The target is the probable thymidylate kinase of Methanococcus aeolicus.

Here is its sequence: MNKFIVFEGIDGSGKTTQAKLLADYLNGIYTCEPTNGEIGQLIRKVLGGKNCEKESLALLFAGDRVEHIKEIEHKLIENMVICDRYVYSSMVYQSIQGIDIDFIASINRFAKIPDVLIYLDVSIEESLKRMGDRDSKEIFENKEILQKVNKKYMNIINERLFEPKNGYILINTDNKTVEEVHKEIIKKLMDKKIIL

And here is our starting minibinder: QPPEVNYNVIMWGPEEDVEIIREALRILRRPGLSREEKRAELIALFERFGIDAEALADALIDAYERNDGEAFGDVIVAILQRLR

Modelled complex:
């Protein structure tokens, strides 16, 4: 049976690289949120600077996700699907923006539950290095925000919000090569009997 | 008044999307750079991602200097489509 696998992590965790490597390894399909659909393009305009109320943005992500779920279900008929960011990103980033977490959960109640969530953990210091932050004010502001994001991810995992069918794979990426992380992901997926 | 946006709080896309937007804004916001210097740095940034987009660099600077968020967003979407 084809599996729906989600990757989450802070920026600088290597999340996108690992999701693409796993999709290639499994001969599966890589997909991401926001999608390349019309709602996803509008979200990307907002990320690029278009004004948008935070509640509107939360609703746009939820709407993009509803359309995305239909695509994912179709692709799962014949392929493994590896999704780079999903409802867990909405729970983390929108709650930091000040949106009530019960509201975020409610508008996303139609989210397909994945088979597993792979969370790539990275130290704040390593994340900042990978992002190339150089200005001392910028470093301070980014550290504070990344600490909040990391804490919110751990809260969502510990509270089992949208809990995946086969739970979680938590992998620390500090001082590991891309290949070492990739091999560890594969081993943990085999241990959970998600892949052969 | 448009809200101040910290890209680390709203960066939900693939890491490449987030990185190129963040770096482009760093270049555009940096004090003391001439338009020609900003243009050169944006082109160098796009080249790091395999994008040959000189016209997009000019469009991005123009939209930024006009405070035209709709145009800026349109240019960002065009840049990100080239990553695909």
């Amino acid at each position: 049976m084809n599996k729906f696998i989600v990757f989450e992590g802070i920026d600088g965790s290597g999340k996108t690289t690992q999701a693409k490597l796993l999709a290639d390894y499994l001969n599966g399909i890589y997909t991401c949120e926001p999608t390349n659909g019309e709602i996803g393009q509008l979200i990307r305009k907002v990320l690029g600077g278009k004004n948008c109320e935070k509640e509107s943005l939360a609703l746009l992500f939820a709407g993009d996700r509803v359309e995305h779920i239909k695509e994912i279900e179709h692709k799962l008929i014949e392929n493994m699907v590896i999704c780079d960011r999903y409802v867990y990103s909405s729970m983390v980033y929108q709650s930091i923006q000040g949106i009530d977490i019960d509201f975020i959960a409610s508008i996303n109640r139609f989210a397909k539950i994945p088979d597993v969530l792979i969370y790539l953990d990275v130290s704040i210091e390593e994340s900042l290095k990978r992002m190339g932050d150089r200005d001392s004010k910028e470093i301070f502001e980014n550290k504070e925000i990344l600490q909040k994001v990391n804490k919110k991810y751990m809260n969502i995992i510990n509270e089992r919000l949208f809990e995946p069918k086969n739970g979680y794979i938590l992998i620390n990426t500090d001082n590991k090569t891309v290949e070492e992380v990739h091999k560890e992901i594969i081993k943990k997926l085999m241990d959970k009997k998600i892949i052969l | 008044q448009p809200p101040e946006v910290n890209y680390n709080v709203i960066m939900w896309g693939p890491e490449e999307d987030v990185e190129i937007i963040r770096e482009a804004l760093r270049i555009l916001r940096r004090p003391g750079l001439s338009r020609e210097e900003k243009r050169a740095e944006l082109i160098a940034l796009f080249e790091r991602f395999g994008i040959d987009a000189e016209a997009l660099a000019d469009a991005l600077i123009d939209a930024y200097e006009r405070n035209d968020g709709e145009a800026f967003g349109d240019v960002i979407v065009a840049i990100l489509q080239r990553l695909r």

All the structures and effects on binding that follow are computed predictions, not laboratory measurements.

We begin with N to I at position 6, in a binder loop where the asparagine rests against the target's I145. This mutation is predicted to be severely damaging. The binder no longer has a reliable placement on the target, so there are no contacts to explain why. Perhaps a branched isoleucine cannot support the loop shape that asparagine allows.

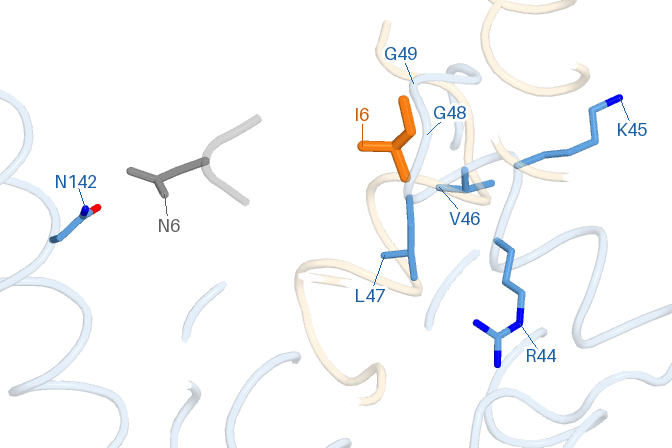
N to I at position 6, overlaid on the earlier pose, with the old side chain gray, the new one orange, and target residues including L47, G48 and N142 blue. These views use one predicted model apiece and draw its polar contacts as dashes; the text counts only contacts that most of the models share.

The starting design is still the current lead, and next comes E to D at position 70. This glutamate, on the binder's fifth helix, forms salt bridges with the target's K45 and K50. The swap is predicted to be tolerated, with no real change, and is not kept. Aspartate makes the same bridges, which suggests that the flexible lysines can accommodate a shorter acid.

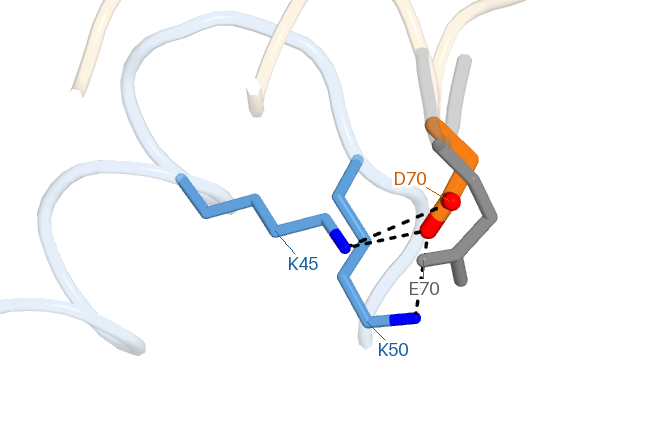
E to D at position 70, with target K45 and K50.

Now take E to Y at position 15, at the start of the binder's second helix. The glutamate hydrogen-bonds to the target's backbone from G12 through T16. Tyrosine is predicted to be damaging. It still touches T16 and bonds to it through its own backbone, but the side-chain network is gone. A bulky neutral ring is probably a poor substitute for a carboxylate among backbone amides.

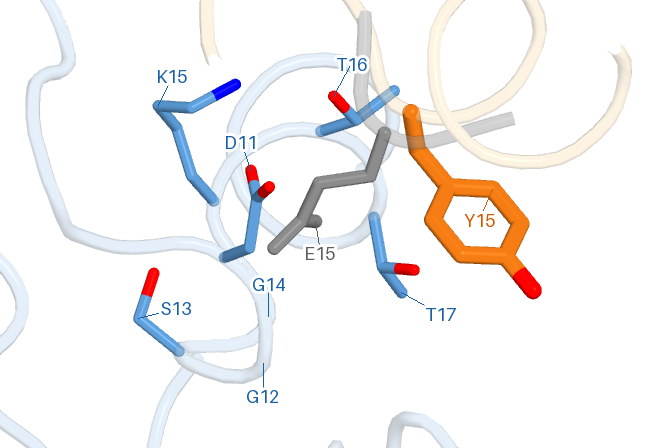
E to Y at position 15, beside target residues D11 through T17.

One residue along, we have E to N at position 16, where the glutamate pairs with the target's K20. The prediction is that this is damaging, and no dependable bound arrangement emerges. Asparagine is shorter and uncharged, so losing the salt bridge is a plausible cause.

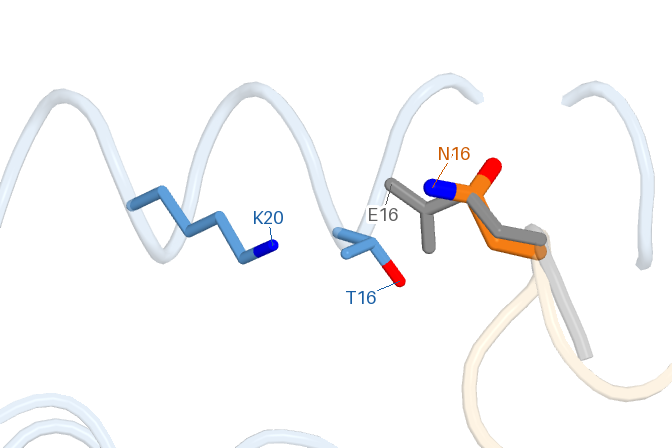
E to N at position 16, with target T16 and K20.

What about D to W at position 17? This aspartate, also on the second helix, makes a salt bridge with the target's R44. The variant is predicted to be very damaging, and its position on the target becomes uncertain. Tryptophan both removes the charge and adds considerable bulk, and either could be responsible.

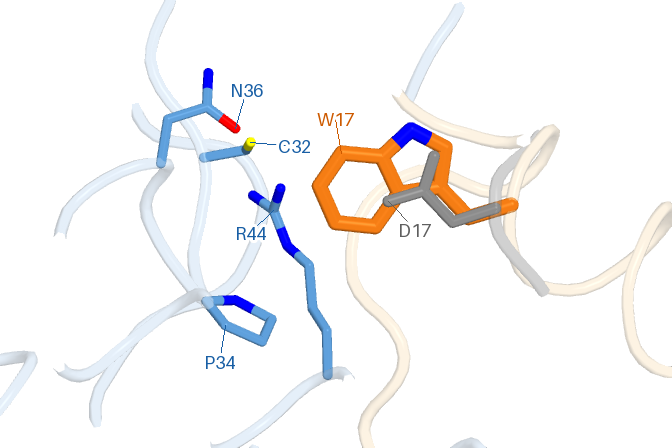
D to W at position 17, with target C32, P34, N36 and R44.

We return to the loop asparagine that touches the target's I145, with N to F at position 6. Phenylalanine is predicted to be damaging, though less so than isoleucine. Again there is no trustworthy complex to inspect. Both hydrophobic replacements fall short, so the loop may depend on asparagine's small size or polarity.

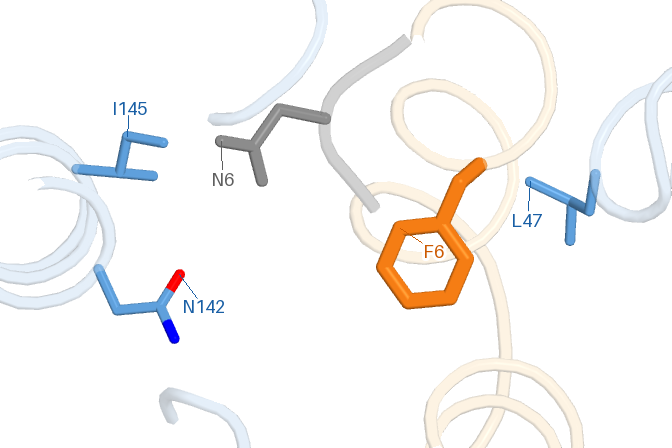
N to F at position 6, overlaid on the earlier pose, with target L47, N142 and I145.

The next variant carries F to H at position 72, on the fifth helix, where the phenyl ring lies against the target's G48. This is predicted to be highly advantageous, and it becomes the current lead. Histidine hydrogen-bonds to the backbone of G48, while elsewhere the binder's V9 loses touch with the target's I145. Glycine leaves its backbone accessible, so a ring able to bond there is likely a better partner than one that merely covers it.

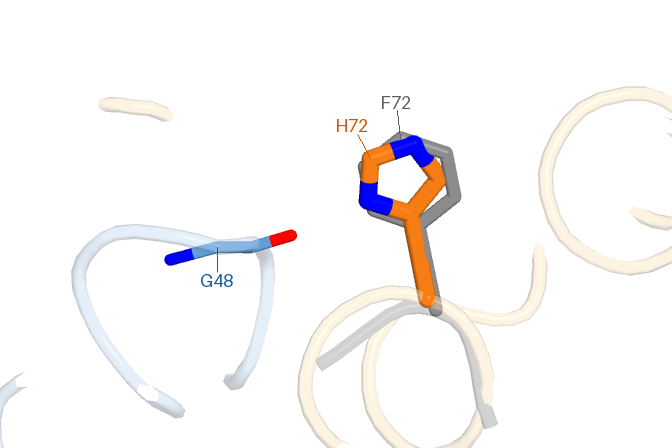
F to H at position 72, with target G48.

With H72 in place, consider V to Y at position 18. This second-helix valine only grazes the target's D11. The mutation is predicted to be damaging. Tyrosine does reach the target's D11 and M131, but the binder's V5 and E70 lose their packing against the target's G49 and K50, respectively. Making room for the ring may shift the binder and loosen that other patch.

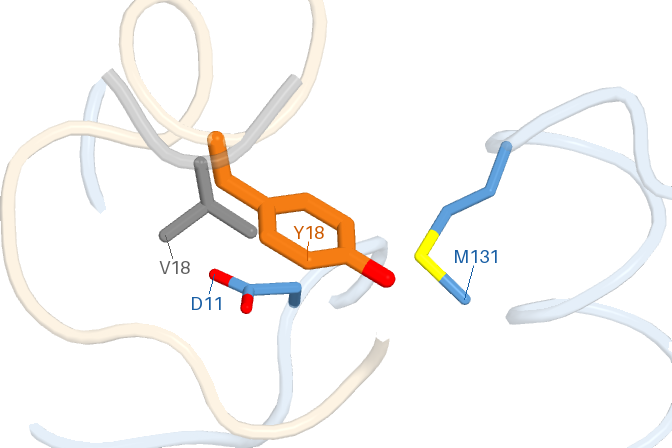
V to Y at position 18, with target D11 and M131.

Next is E to D at position 15, shortening the glutamate that bonds to the target's backbone from G12 through T16. This variant is predicted to be advantageous, so the current lead now carries both D15 and H72. Aspartate keeps the backbone bonds to K15 and T16 and adds a salt bridge with K15, while the binder's W12 picks up the target's Q97. The new charge pairing may outweigh the narrower reach along the backbone.

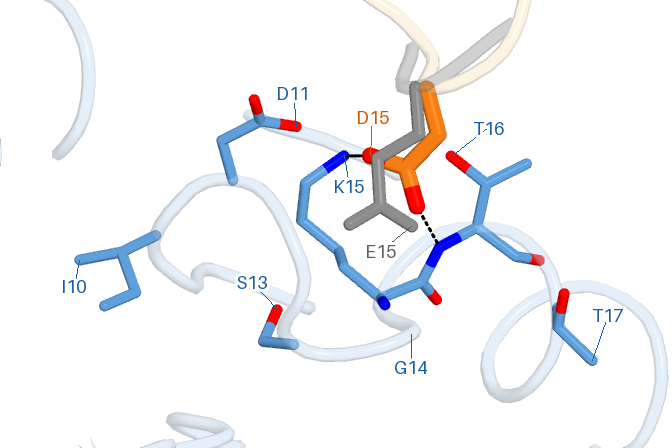
E to D at position 15, with target residues including G14, K15 and T16.

On the binder's first helix, we try I to H at position 10. The isoleucine touches the target's L47 in the starting design but has no consistent partner in the current lead. Here histidine is predicted to be damaging. It meets the target's I145, yet the binder's W12 leaves Q97, and the binder's R22 loses its salt bridge to D11. The new contact seems to come at the expense of more useful ones.

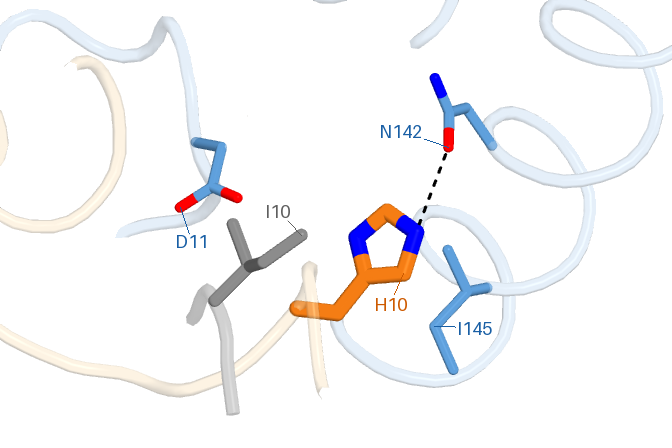
I to H at position 10, with target D11, N142 and I145.

Back on the fifth helix comes V to L at position 77, where valine nestles against the target's R44 and K45. The effect is predicted to be severely damaging, leaving no convincing docked structure. One possibility is that the fit is too snug for leucine's extra length.

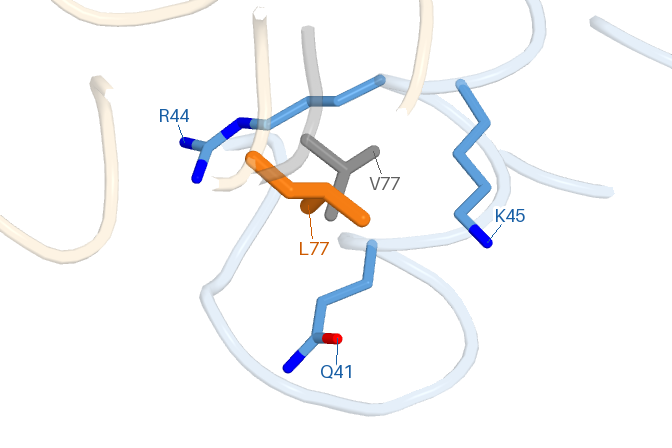
V to L at position 77, with target Q41, R44 and K45.

Now consider P to V at position 14. This proline sits in the loop just before the binder's second helix and contacts the target's C32. Valine is predicted to be strongly damaging, and the binder cannot be placed with confidence. Proline restricts the backbone, which may help aim the neighboring acidic residues at their partners.

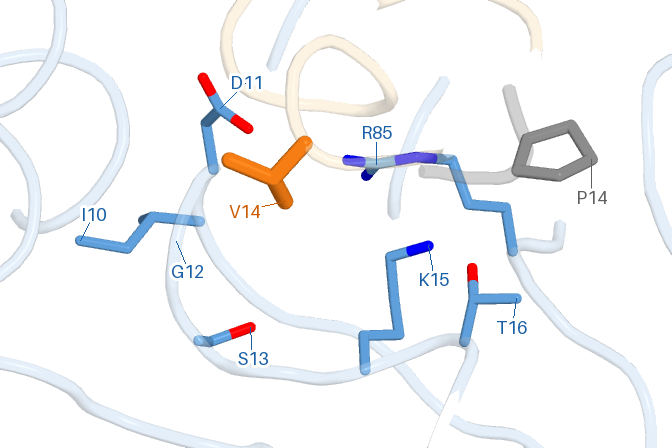
P to V at position 14, overlaid on the earlier pose, with target residues including D11, K15 and R85.

Another variant replaces the same proline beside the target's C32, this time with P to K at position 14. It too is predicted to be strongly damaging, with no clear bound position. Lysine brings positive charge toward an already basic site, but since neutral valine also fares badly, the loss of proline's shape is the simpler explanation.

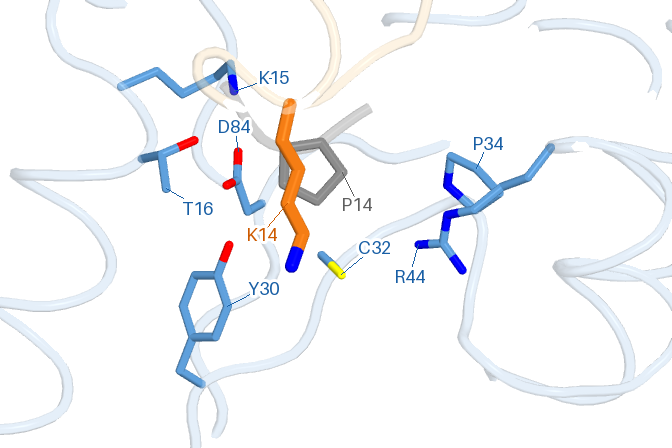
P to K at position 14, with target residues including K15, C32 and D84.

We move to D to S at position 15. The current lead's aspartate forms a salt bridge with the target's K15 and bonds to the backbone of K15 and T16. Serine is predicted to be damaging. It hydrogen-bonds to T16 but no longer engages K15, and the binder's W12 trades the target's Q97 for S89. The missing negative charge is the likely cost.

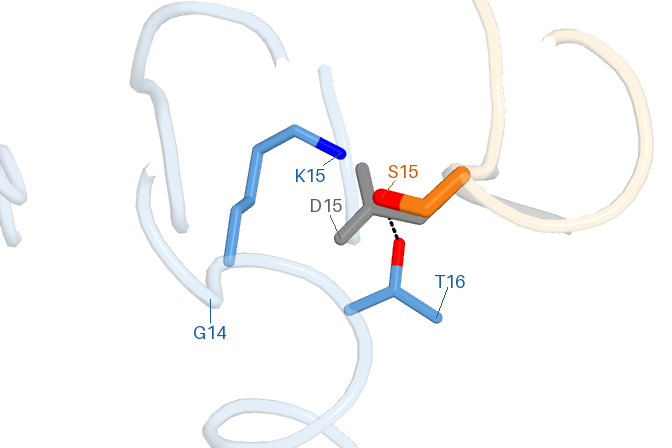
D to S at position 15, with target G14, K15 and T16.

And D to N at position 15? This puts an amide of similar size in place of the acid that holds the target's K15 and T16. The mutation is predicted to be severely damaging. Asparagine touches and bonds to T16, but the salt bridge disappears, and the binder's W12 again swaps Q97 for S89. Matching aspartate's shape is apparently not enough, although the contacts do not explain why asparagine fares worse than serine.

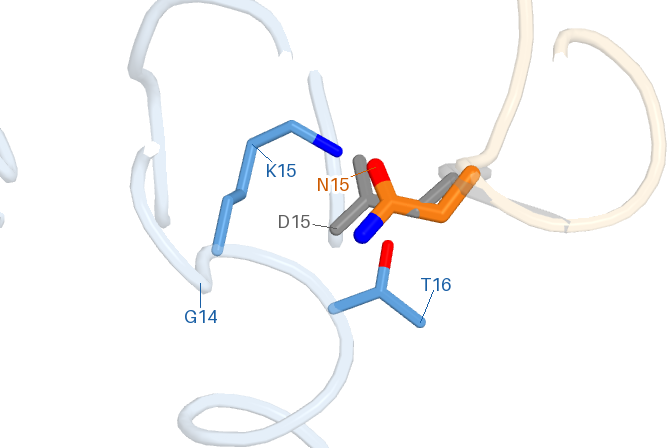
D to N at position 15, with target G14, K15 and T16.

The best design overall therefore combines F to H at position 72 with E to D at position 15. Together they are predicted to be highly advantageous relative to the start, and the interface is modelled with confidence.

Its sequence is: QPPEVNYNVIMWGPDEDVEIIREALRILRRPGLSREEKRAELIALFERFGIDAEALADALIDAYERNDGEAHGDVIVAILQRLR

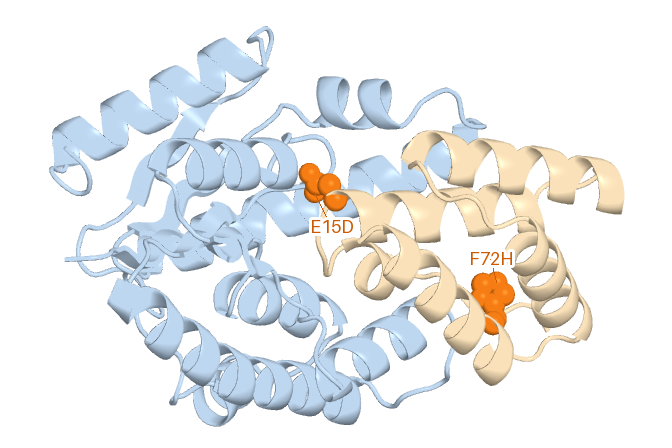
The whole final complex, with the target pale blue, the binder pale orange, and side chains that differ from the start as orange spheres.

So what does this target want from a binder? The predictions favor an acidic start to the second helix, with the binder's D15, E16 and D17 meeting the target's K15, K20 and R44, respectively. At position 15, aspartate does best, glutamate is workable, and every neutral replacement tried loses ground. Just before it, proline is preferred at position 14.

On the fifth helix, they favor a histidine at position 72 that bonds to the backbone of the target's G48, a compact valine at 77, and an acid of either length at 70. The modelled interface also rests on the binder's W12, set among the target's F61, Y93, Q94 and Q97, and on salt bridges from the binder's R22, E23, R26 and D74, though no variant tests these positions.

The predictions argue against hydrophobic replacements for the binder's N6, histidine at position 10, and added bulk at 18 or 77, even when a new contact appears. They favor keeping the proline and the acids that follow it, and offering the target's exposed backbone polar side chains that fit.